# Side-chain changes in a minibinder for a bacterial DUF4160 protein

The target is a bacterial DUF4160 domain-containing protein: MPEVCSFYGIKIVFYYRDHLPPHFHAIYGDDEATILIDDLALDDGWLPRRALRLVLEWAAIHQPELAQVWELARAQEPLGRIDPLE

The starting design is a 90-residue minibinder: MFVKMKFGKTRFSLEFEKGDLDAVVFAVKDKGTFKVLFLLDGKVKKFVRGLSLSEALEVVQELIESVEDEDLKEAMREYRRRFEESVRAQ

In silico complex, binder last:
């Protein structure tokens, strides 16, 4: 499924036509977490603490882009890329 | 005990670690408003956006009052002071 960003070994992925509420997936090695876009709460899964911290800091910066990509993924449109955490 | 603060033009962070306690206070300036993110022990405890500077400082003050560990409180007070200084110096 489409990866919109990667940094520090973490991949940020959206699935097309996914169900509400708006969320994204963060993948680190064999670990995966689902994170709600509106409040950045962990919805499902888990990541090692350091990986999760990096994801959440990144998501706070790029929350508007995450919301936009969610709408594109719901509509099955091309998603583009989001800038990585520096 | 580890304390790291960074004050850039748009990103203002505190990273705190002491034993099993870890915390992050992260503020972001975006188009004249602020977002504040507080992580405690790997969990999002607060995420608020659309804040003026004064509102962001109030959020940080409320977070300071919610924390029990005195070393973390002191680090957060210093962070709050320097965050305000950094923004006003721009």
């Amino acid at each position: 499924m489409p990866e919109v960003c990667s940094f520090y070994g973490i991949k940020i992925v959206f699935y097309y036509r996914d169900h509400l509420p708006p969320h994204f997936h963060a993948i680190y090695g064999d670990d995966e977490a689902t994170i709600l876009i509106d409040d950045l709460a962990l919805d499902d899964g888990w990541l090692p603490r350091r990986a999760l911290r990096l994801v959440l800091e990144w998501a706070a910066i790029h929350q508007p882009e995450l919301a936009q990509v969610w709408e594109l993924a719901r509509a099955q449109e091309p998603l583009g890329r989001i800038d990585p955490l520096e | 005990m580890f304390v790291k603060m960074k004050f850039g033009k748009t990103r203002f962070s505190l990273e705190f670690e002491k034993g099993d306690l870890d915390a992050v206070v992260f503020a972001v300036k975006d188009k004249g408003t602020f977002k504040v993110l507080f992580l405690l022990d790997g969990k999002v405890k607060k995420f608020v956006r659309g804040l003026s500077l004064s509102e962001a400082l109030e959020v940080v003050q409320e977070l300071i009052e919610s924390v029990e560990d005195e070393d973390l409180k002191e680090a957060m007070r210093e962070y709050r002071r320097r965050f305000e200084e950094s923004v006003r110096a721009q």

Every structure and binding outcome described here comes from computation, not measurement.

The site on the target is mostly helical. It runs from the positively charged Arg49 and Arg53, past Leu56 and Glu57, to Ala60, Ile61 and Gln63, and a neighboring loop adds Asp38, Asp39 and Leu40. The binder meets this surface with side chains from its second through fifth strands. Both proteins happen to have an Arg49.

## Round 1: aspartate 22 to tyrosine

The binder's Asp22, on strand 3, rests against target Arg49 and forms a salt bridge with it. Consider changing it to tyrosine. Does that raise, lower or preserve binding?

Prediction: It raises binding by a large margin.

Tyr22 still lies against target Arg49, which now pairs with binder Glu17. Elsewhere, the binder's own Arg49 stops packing against target Gln63. An aromatic ring probably offers arginine's flat guanidinium group a broader surface than aspartate can. Tyr22 is carried forward.

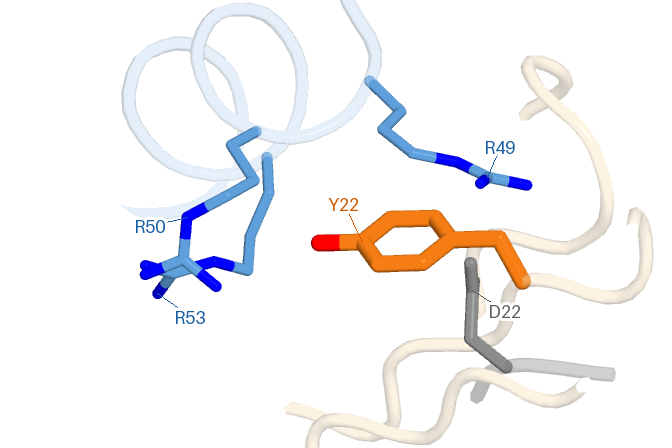
Aspartate 22 to tyrosine, with the old side chain in gray, the new one in orange, and target Arg49, Arg50 and Arg53 in blue. Each close-up shows one of several predicted models, with close polar atoms joined by dashes; the text follows the consensus of the predictions, so the two can differ.

## Round 2: leucine 37 to lysine

On strand 4, binder Leu37 makes a hydrophobic contact with target Leu56. With lysine in its place, in which direction does binding move, if at all?

Prediction: Steeply downward.

The modelled variant has no reliable placement on the target, so its contacts cannot be described. The likely problem is the cost of burying a charge against a nonpolar patch. Leu37 stays.

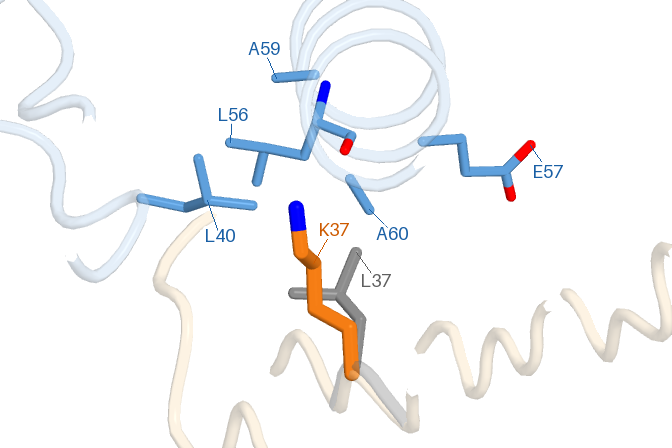
Leucine 37 to lysine, with the variant laid onto the earlier design's pose near target Leu40, Leu56 and Ala60.

## Round 3: glutamate 15 to serine

Binder Glu15, on strand 2, lies along target Arg53 and forms a salt bridge with it. Is a serine variant better, worse or the same at binding, compared with the best design so far?

Prediction: Far worse.

Ser15 only grazes Arg53. Serine seems too short to replace either the packing or the charge pairing, so Glu15 stays. Binder Val28 touches target Ile61, as it does in the starting design, but this contact comes and goes without tracking the outcomes.

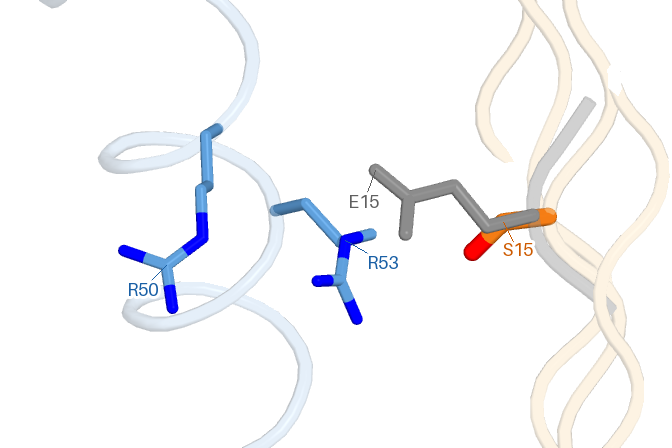
Glutamate 15 to serine, beside target Arg50 and Arg53.

## Round 4: arginine 11 to glycine

Also on strand 2, binder Arg11 leans on target Ile61. Is a glycine variant likely to gain or lose affinity?

Prediction: Likely to lose affinity.

Gly11 makes no lasting contact with the target. Arginine's long hydrocarbon stem probably helps cover Ile61, and glycine's flexibility may also loosen the strand. Arg11 is retained.

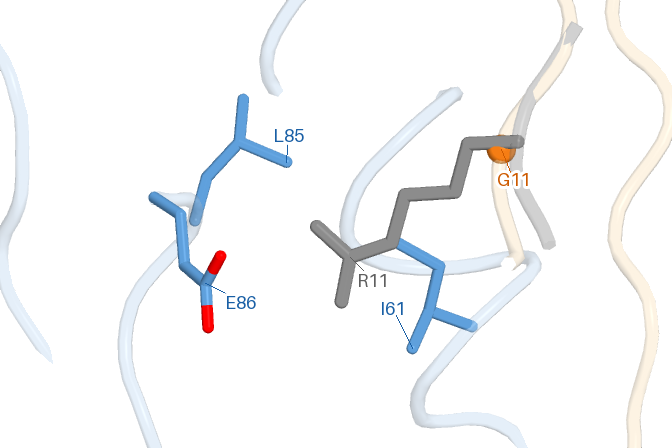
Arginine 11 to glycine, with target Ile61, Leu85 and Glu86.

## Round 5: glutamate 15 to valine

Binder Glu15 offers target Arg53 both a packing surface and an opposite charge. With valine there, which word fits the binding: stronger or weaker?

Prediction: Neither; it is about equal.

Val15 gives up the salt bridge but still sits against Arg53. Set beside serine, this suggests that the charge is dispensable if enough contact remains. Valine's preference for strands may help too. The design keeps Glu15.

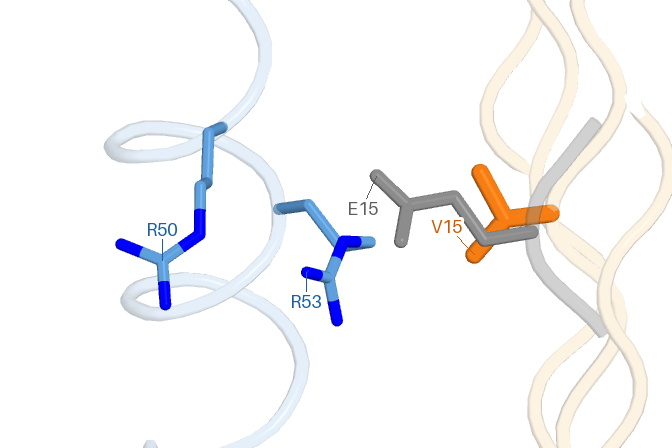
Glutamate 15 to valine, beside target Arg50 and Arg53.

## Round 6: glutamate 15 to tryptophan

This change puts a large aromatic side chain where binder Glu15 pairs with target Arg53. Is tryptophan likely to strengthen binding?

Prediction: No, it probably weakens it.

Trp15 lies against Arg53 and hydrogen-bonds to target Glu57, but the salt bridge is gone and binder Leu39 loses its contact with Arg53. Since valine manages without the charge, the likelier cause is bulk disturbing the nearby packing. Glu15 stays.

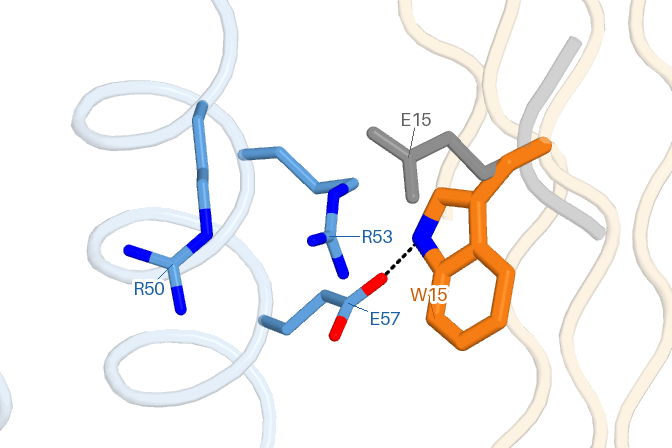
Glutamate 15 to tryptophan, with target Arg50, Arg53 and Glu57.

## Round 7: glutamate 15 to glutamine

Consider glutamine, which has the shape of binder Glu15 without the charge that pairs with target Arg53. Does it raise, lower or preserve binding?

Prediction: It preserves binding.

Gln15 runs alongside Arg53 and hydrogen-bonds to it. Binder Lys35 gains a hydrogen bond to the backbone of target Ile61, while binder Phe47 loses touch with target Gln63. Again, a moderately sized neutral residue that reaches Arg53 appears sufficient. With no clear gain, Glu15 remains.

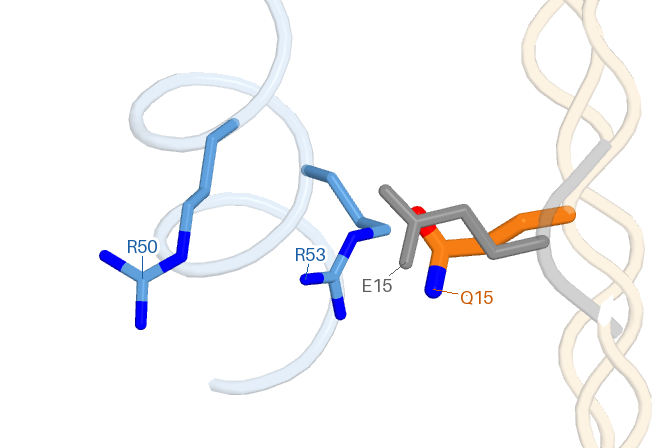
Glutamate 15 to glutamine, beside target Arg50 and Arg53.

## Round 8: tyrosine 22 to glutamate

Binder Tyr22 rests against the positively charged target Arg49. With a negatively charged glutamate there, which way does binding move, if at all?

Prediction: Downward, and by a lot.

Glu22 touches that arginine and forms a salt bridge with it, and the binder's Arg49 regains its packing against target Gln63. Both acidic residues tried at position 22 make the salt bridge, yet both rank far below tyrosine. The ring's broad surface seems to be worth more here than an opposite charge. Tyr22 stays.

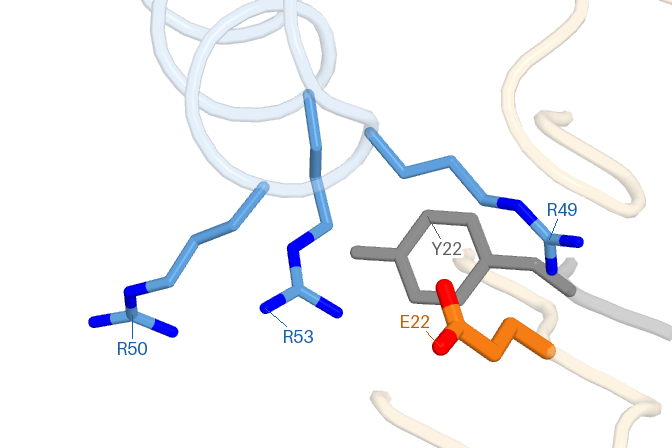
Tyrosine 22 to glutamate, with target Arg49, Arg50 and Arg53.

## Round 9: lysine 35 to arginine

Binder Lys35, on strand 4, hydrogen-bonds to the backbone of target Ala60. Does an arginine variant bind better than the best design so far, worse, or the same?

Prediction: Far better.

Arg35 hydrogen-bonds to the backbones of target Ala60 and Ile61 and lies against target Pro64. Other contacts appear as well: binder Val28 with target Ile61, binder Val44 with target Ala41, and binder Arg49 packing against target Gln63.

The charge is unchanged, so shape is the likely explanation. Arginine's forked end can span neighboring backbone carbonyls more readily than lysine's amine can. Arg35 is carried forward with Tyr22.

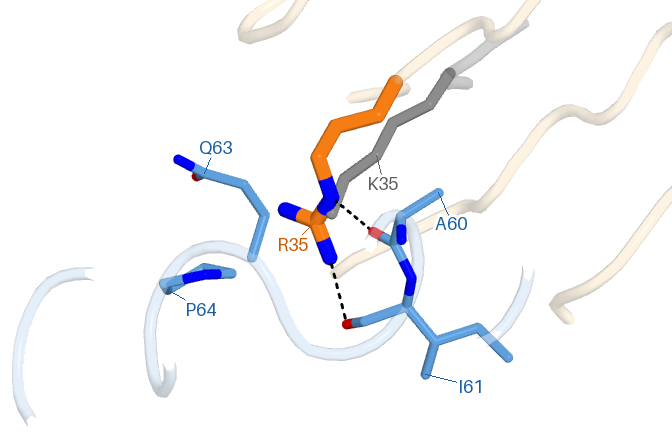
Lysine 35 to arginine, with target Ala60, Ile61, Gln63 and Pro64.

## Round 10: valine 24 to phenylalanine

On strand 3, binder Val24 touches target Arg53. Is a phenylalanine variant likely to gain or lose affinity?

Prediction: Likely to gain affinity.

Phe24 reaches across target Arg53 and Glu57, a helical turn apart. Binder Tyr22 now touches Arg53 too, while binder Glu15 keeps only its salt bridge to that residue. The larger ring probably covers this face of the helix more fully. Phe24 joins Tyr22 and Arg35 in the design.

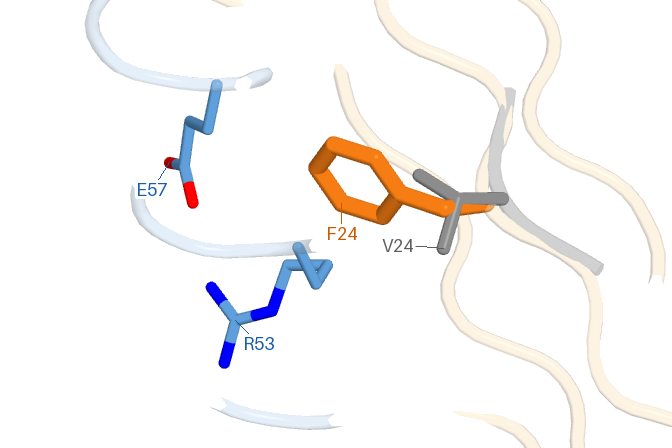
Valine 24 to phenylalanine, with target Arg53 and Glu57.

## Round 11: threonine 33 to arginine

Binder Thr33, on strand 4, has no consistent contact with the target. With arginine there, is binding stronger or weaker?

Prediction: Neither; it is about equal.

Arg33 finds no stable partner either. The position appears too far from the target for a longer side chain to matter, and Thr33 stays.

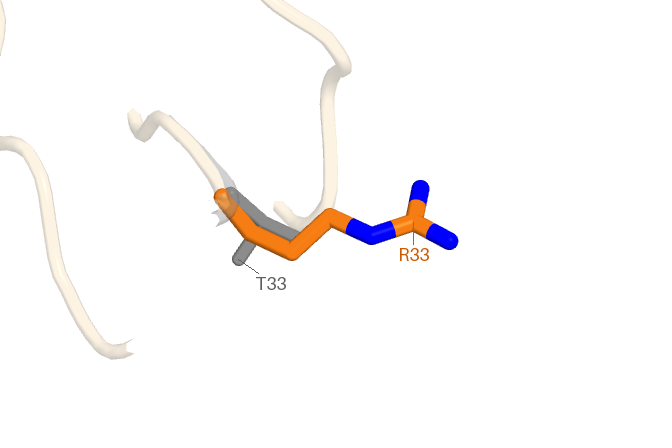
Threonine 33 to arginine, with no target residue close enough to be drawn.

## Round 12: arginine 49 to threonine

The binder's Arg49, on strand 5, forms a salt bridge with target Asp38 and rests against target Gln63. Is threonine likely to strengthen binding?

Prediction: No, the change is probably neutral.

Thr49 loses the salt bridge and only brushes Gln63. The contacts do not explain why this costs so little, though charge pairs at the edge of an interface often gain little over being in water. The binder keeps Arg49.

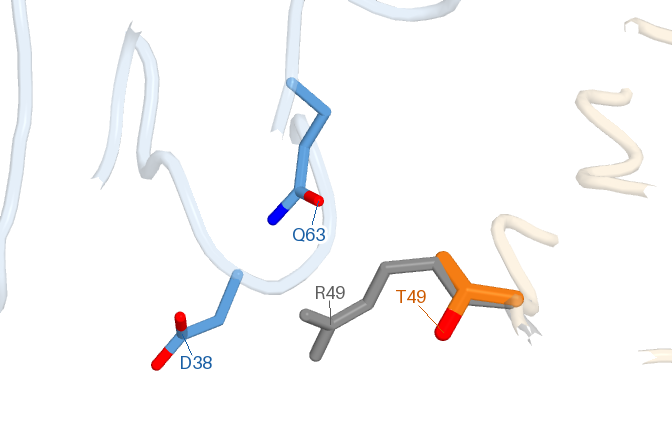
Binder arginine 49 to threonine, with target Asp38 and Gln63.

## Round 13: phenylalanine 47 to asparagine

Binder Phe47, on strand 5, touches both the target's loop, at Asp39 and Leu40, and its helical surface, at Ala60 and Gln63. Consider asparagine here. Does it raise, lower or preserve binding?

Prediction: It lowers binding sharply.

Asn47 hydrogen-bonds to the backbone of Ala60 but keeps none of the ring's packing. Binder Phe26 also loses contact with target Ile61, and binder Val28 with target Ala60 and Ile61. The ring likely fills the space between loop and helix and helps seat the other strands. Phe47 stays.

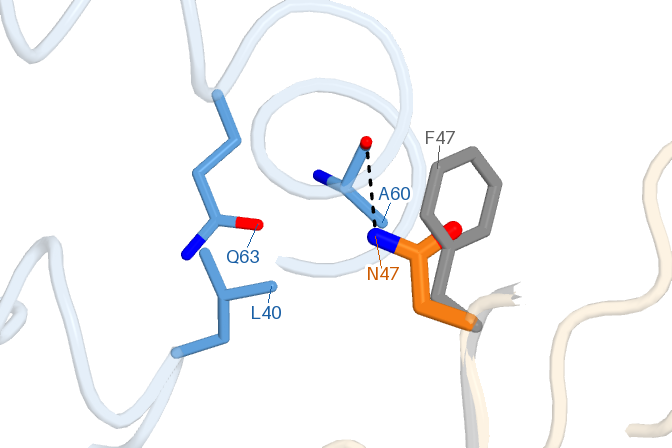
Phenylalanine 47 to asparagine, with the old binder laid onto the new pose near target Leu40, Ala60 and Gln63.

## Round 14: valine 44 to tryptophan

On the same strand, binder Val44 sits among target Leu40, Ala41 and Leu56. In which direction, if any, does tryptophan move binding?

Prediction: Downward; binding deteriorates.

Trp44 keeps those partners, touches target Asp39 and hydrogen-bonds to its backbone, so the contacts alone do not account for the decline. The large ring may fit only with strain in a space suited to valine. Val44 is retained.

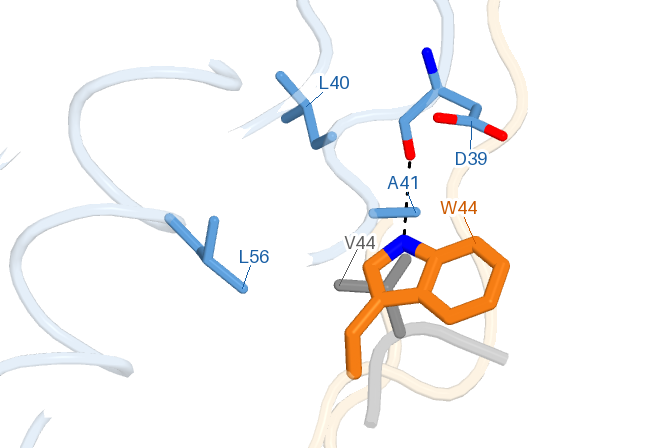
Valine 44 to tryptophan, with target Asp39, Leu40, Ala41 and Leu56.

## Round 15: arginine 35 to tyrosine

Binder Arg35 hydrogen-bonds to the target backbone at Ala60 and Ile61 and rests on target Pro64. Is a tyrosine variant better, worse or the same at binding, compared with the best design so far?

Prediction: Much worse.

The binder shifts on the target, with Tyr35 hydrogen-bonding to target Glu57 and touching Ile61. Binder Arg11 leaves Ile61 for a salt bridge with Glu57, which binder Leu37 now touches too. Target Arg53 gains contact with binder Phe26 but loses binder Tyr22 and the salt bridge to binder Glu15. Tyrosine apparently cannot replace the backbone hydrogen bonding that both lysine and arginine supply, which may hold the binder in register. Arg35 stays.

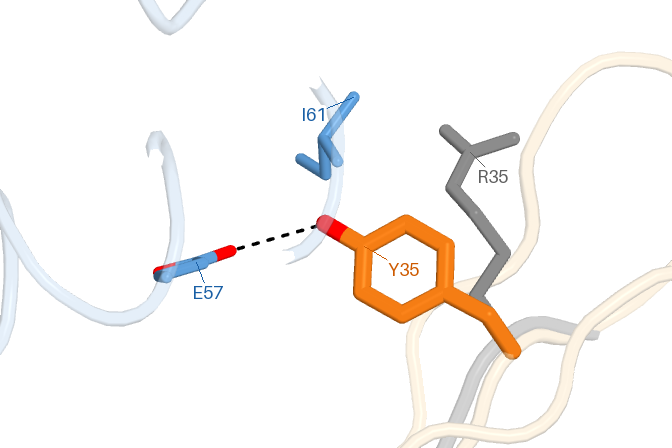
Arginine 35 to tyrosine, with the old binder laid onto the new pose near target Glu57 and Ile61.

## Round 16: phenylalanine 47 to leucine

Binder Phe47 spans target Asp39, Leu40, Ala60 and Gln63. Is a variant with leucine, another hydrophobic residue, likely to gain or lose affinity?

Prediction: Likely to lose a great deal of affinity.

Leu47 still touches Asp39 and Leu40 but no longer reaches Ala60 or Gln63, and binder Arg49 also stops packing against Gln63. Together with the asparagine result, this suggests that the position needs a nonpolar side chain large enough to bridge loop and helix. Phe47 stays.

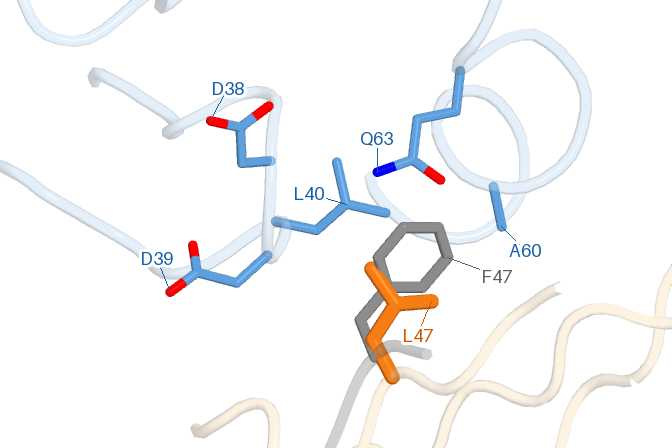
Phenylalanine 47 to leucine, with target Asp38, Asp39, Leu40, Ala60 and Gln63.

## The final design

The highest-ranked design of the series is the one from round 10: MFVKMKFGKTRFSLEFEKGDLYAFVFAVKDKGTFRVLFLLDGKVKKFVRGLSLSEALEVVQELIESVEDEDLKEAMREYRRRFEESVRAQ

It carries aspartate 22 to tyrosine, valine 24 to phenylalanine and lysine 35 to arginine. Its predicted binding is far better than that of the starting design, and its interface is modelled with confidence.

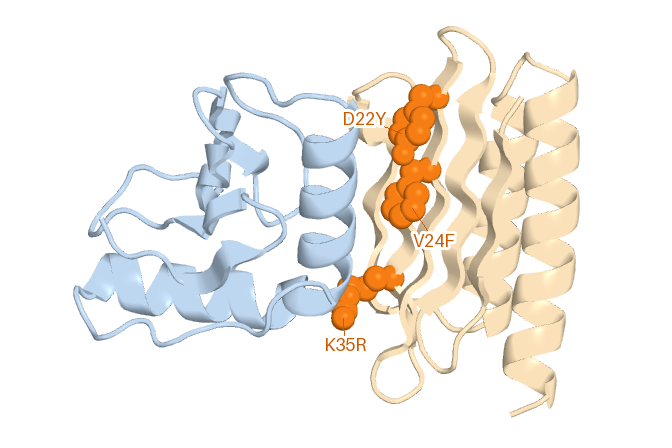
The whole final complex, with the target in pale blue, the binder in pale orange and the side chains that differ from the start as orange spheres.

## What this target wants from a binder

Around target Arg49 and Arg53, the predictions favor aromatic rings: tyrosine at binder position 22 and phenylalanine at 24. Acidic residues at 22 fare far worse despite their salt bridges. Binder position 15, varied only before Phe24 is in place, accepts glutamate, glutamine or valine, while serine seems too small and tryptophan too bulky.

Near target Ala60, Ile61 and Pro64, the predictions favor arginine at binder position 35 to hydrogen-bond with the backbone, and arginine over glycine at 11 to cover Ile61. Across target Leu40, Leu56 and Ala60, they favor nonpolar binder residues of matching size: Leu37, a compact Val44, and Phe47 reaching from loop to helix. Binder positions 33 and 49 appear indifferent to the changes tried.

The predictions argue against placing a charge on target Leu56, shrinking the binder's ring at 47, putting tryptophan at 44 or giving up the backbone hydrogen bonds from 35. On this surface, a side chain's fit appears to be a better guide to modelled binding than an added salt bridge.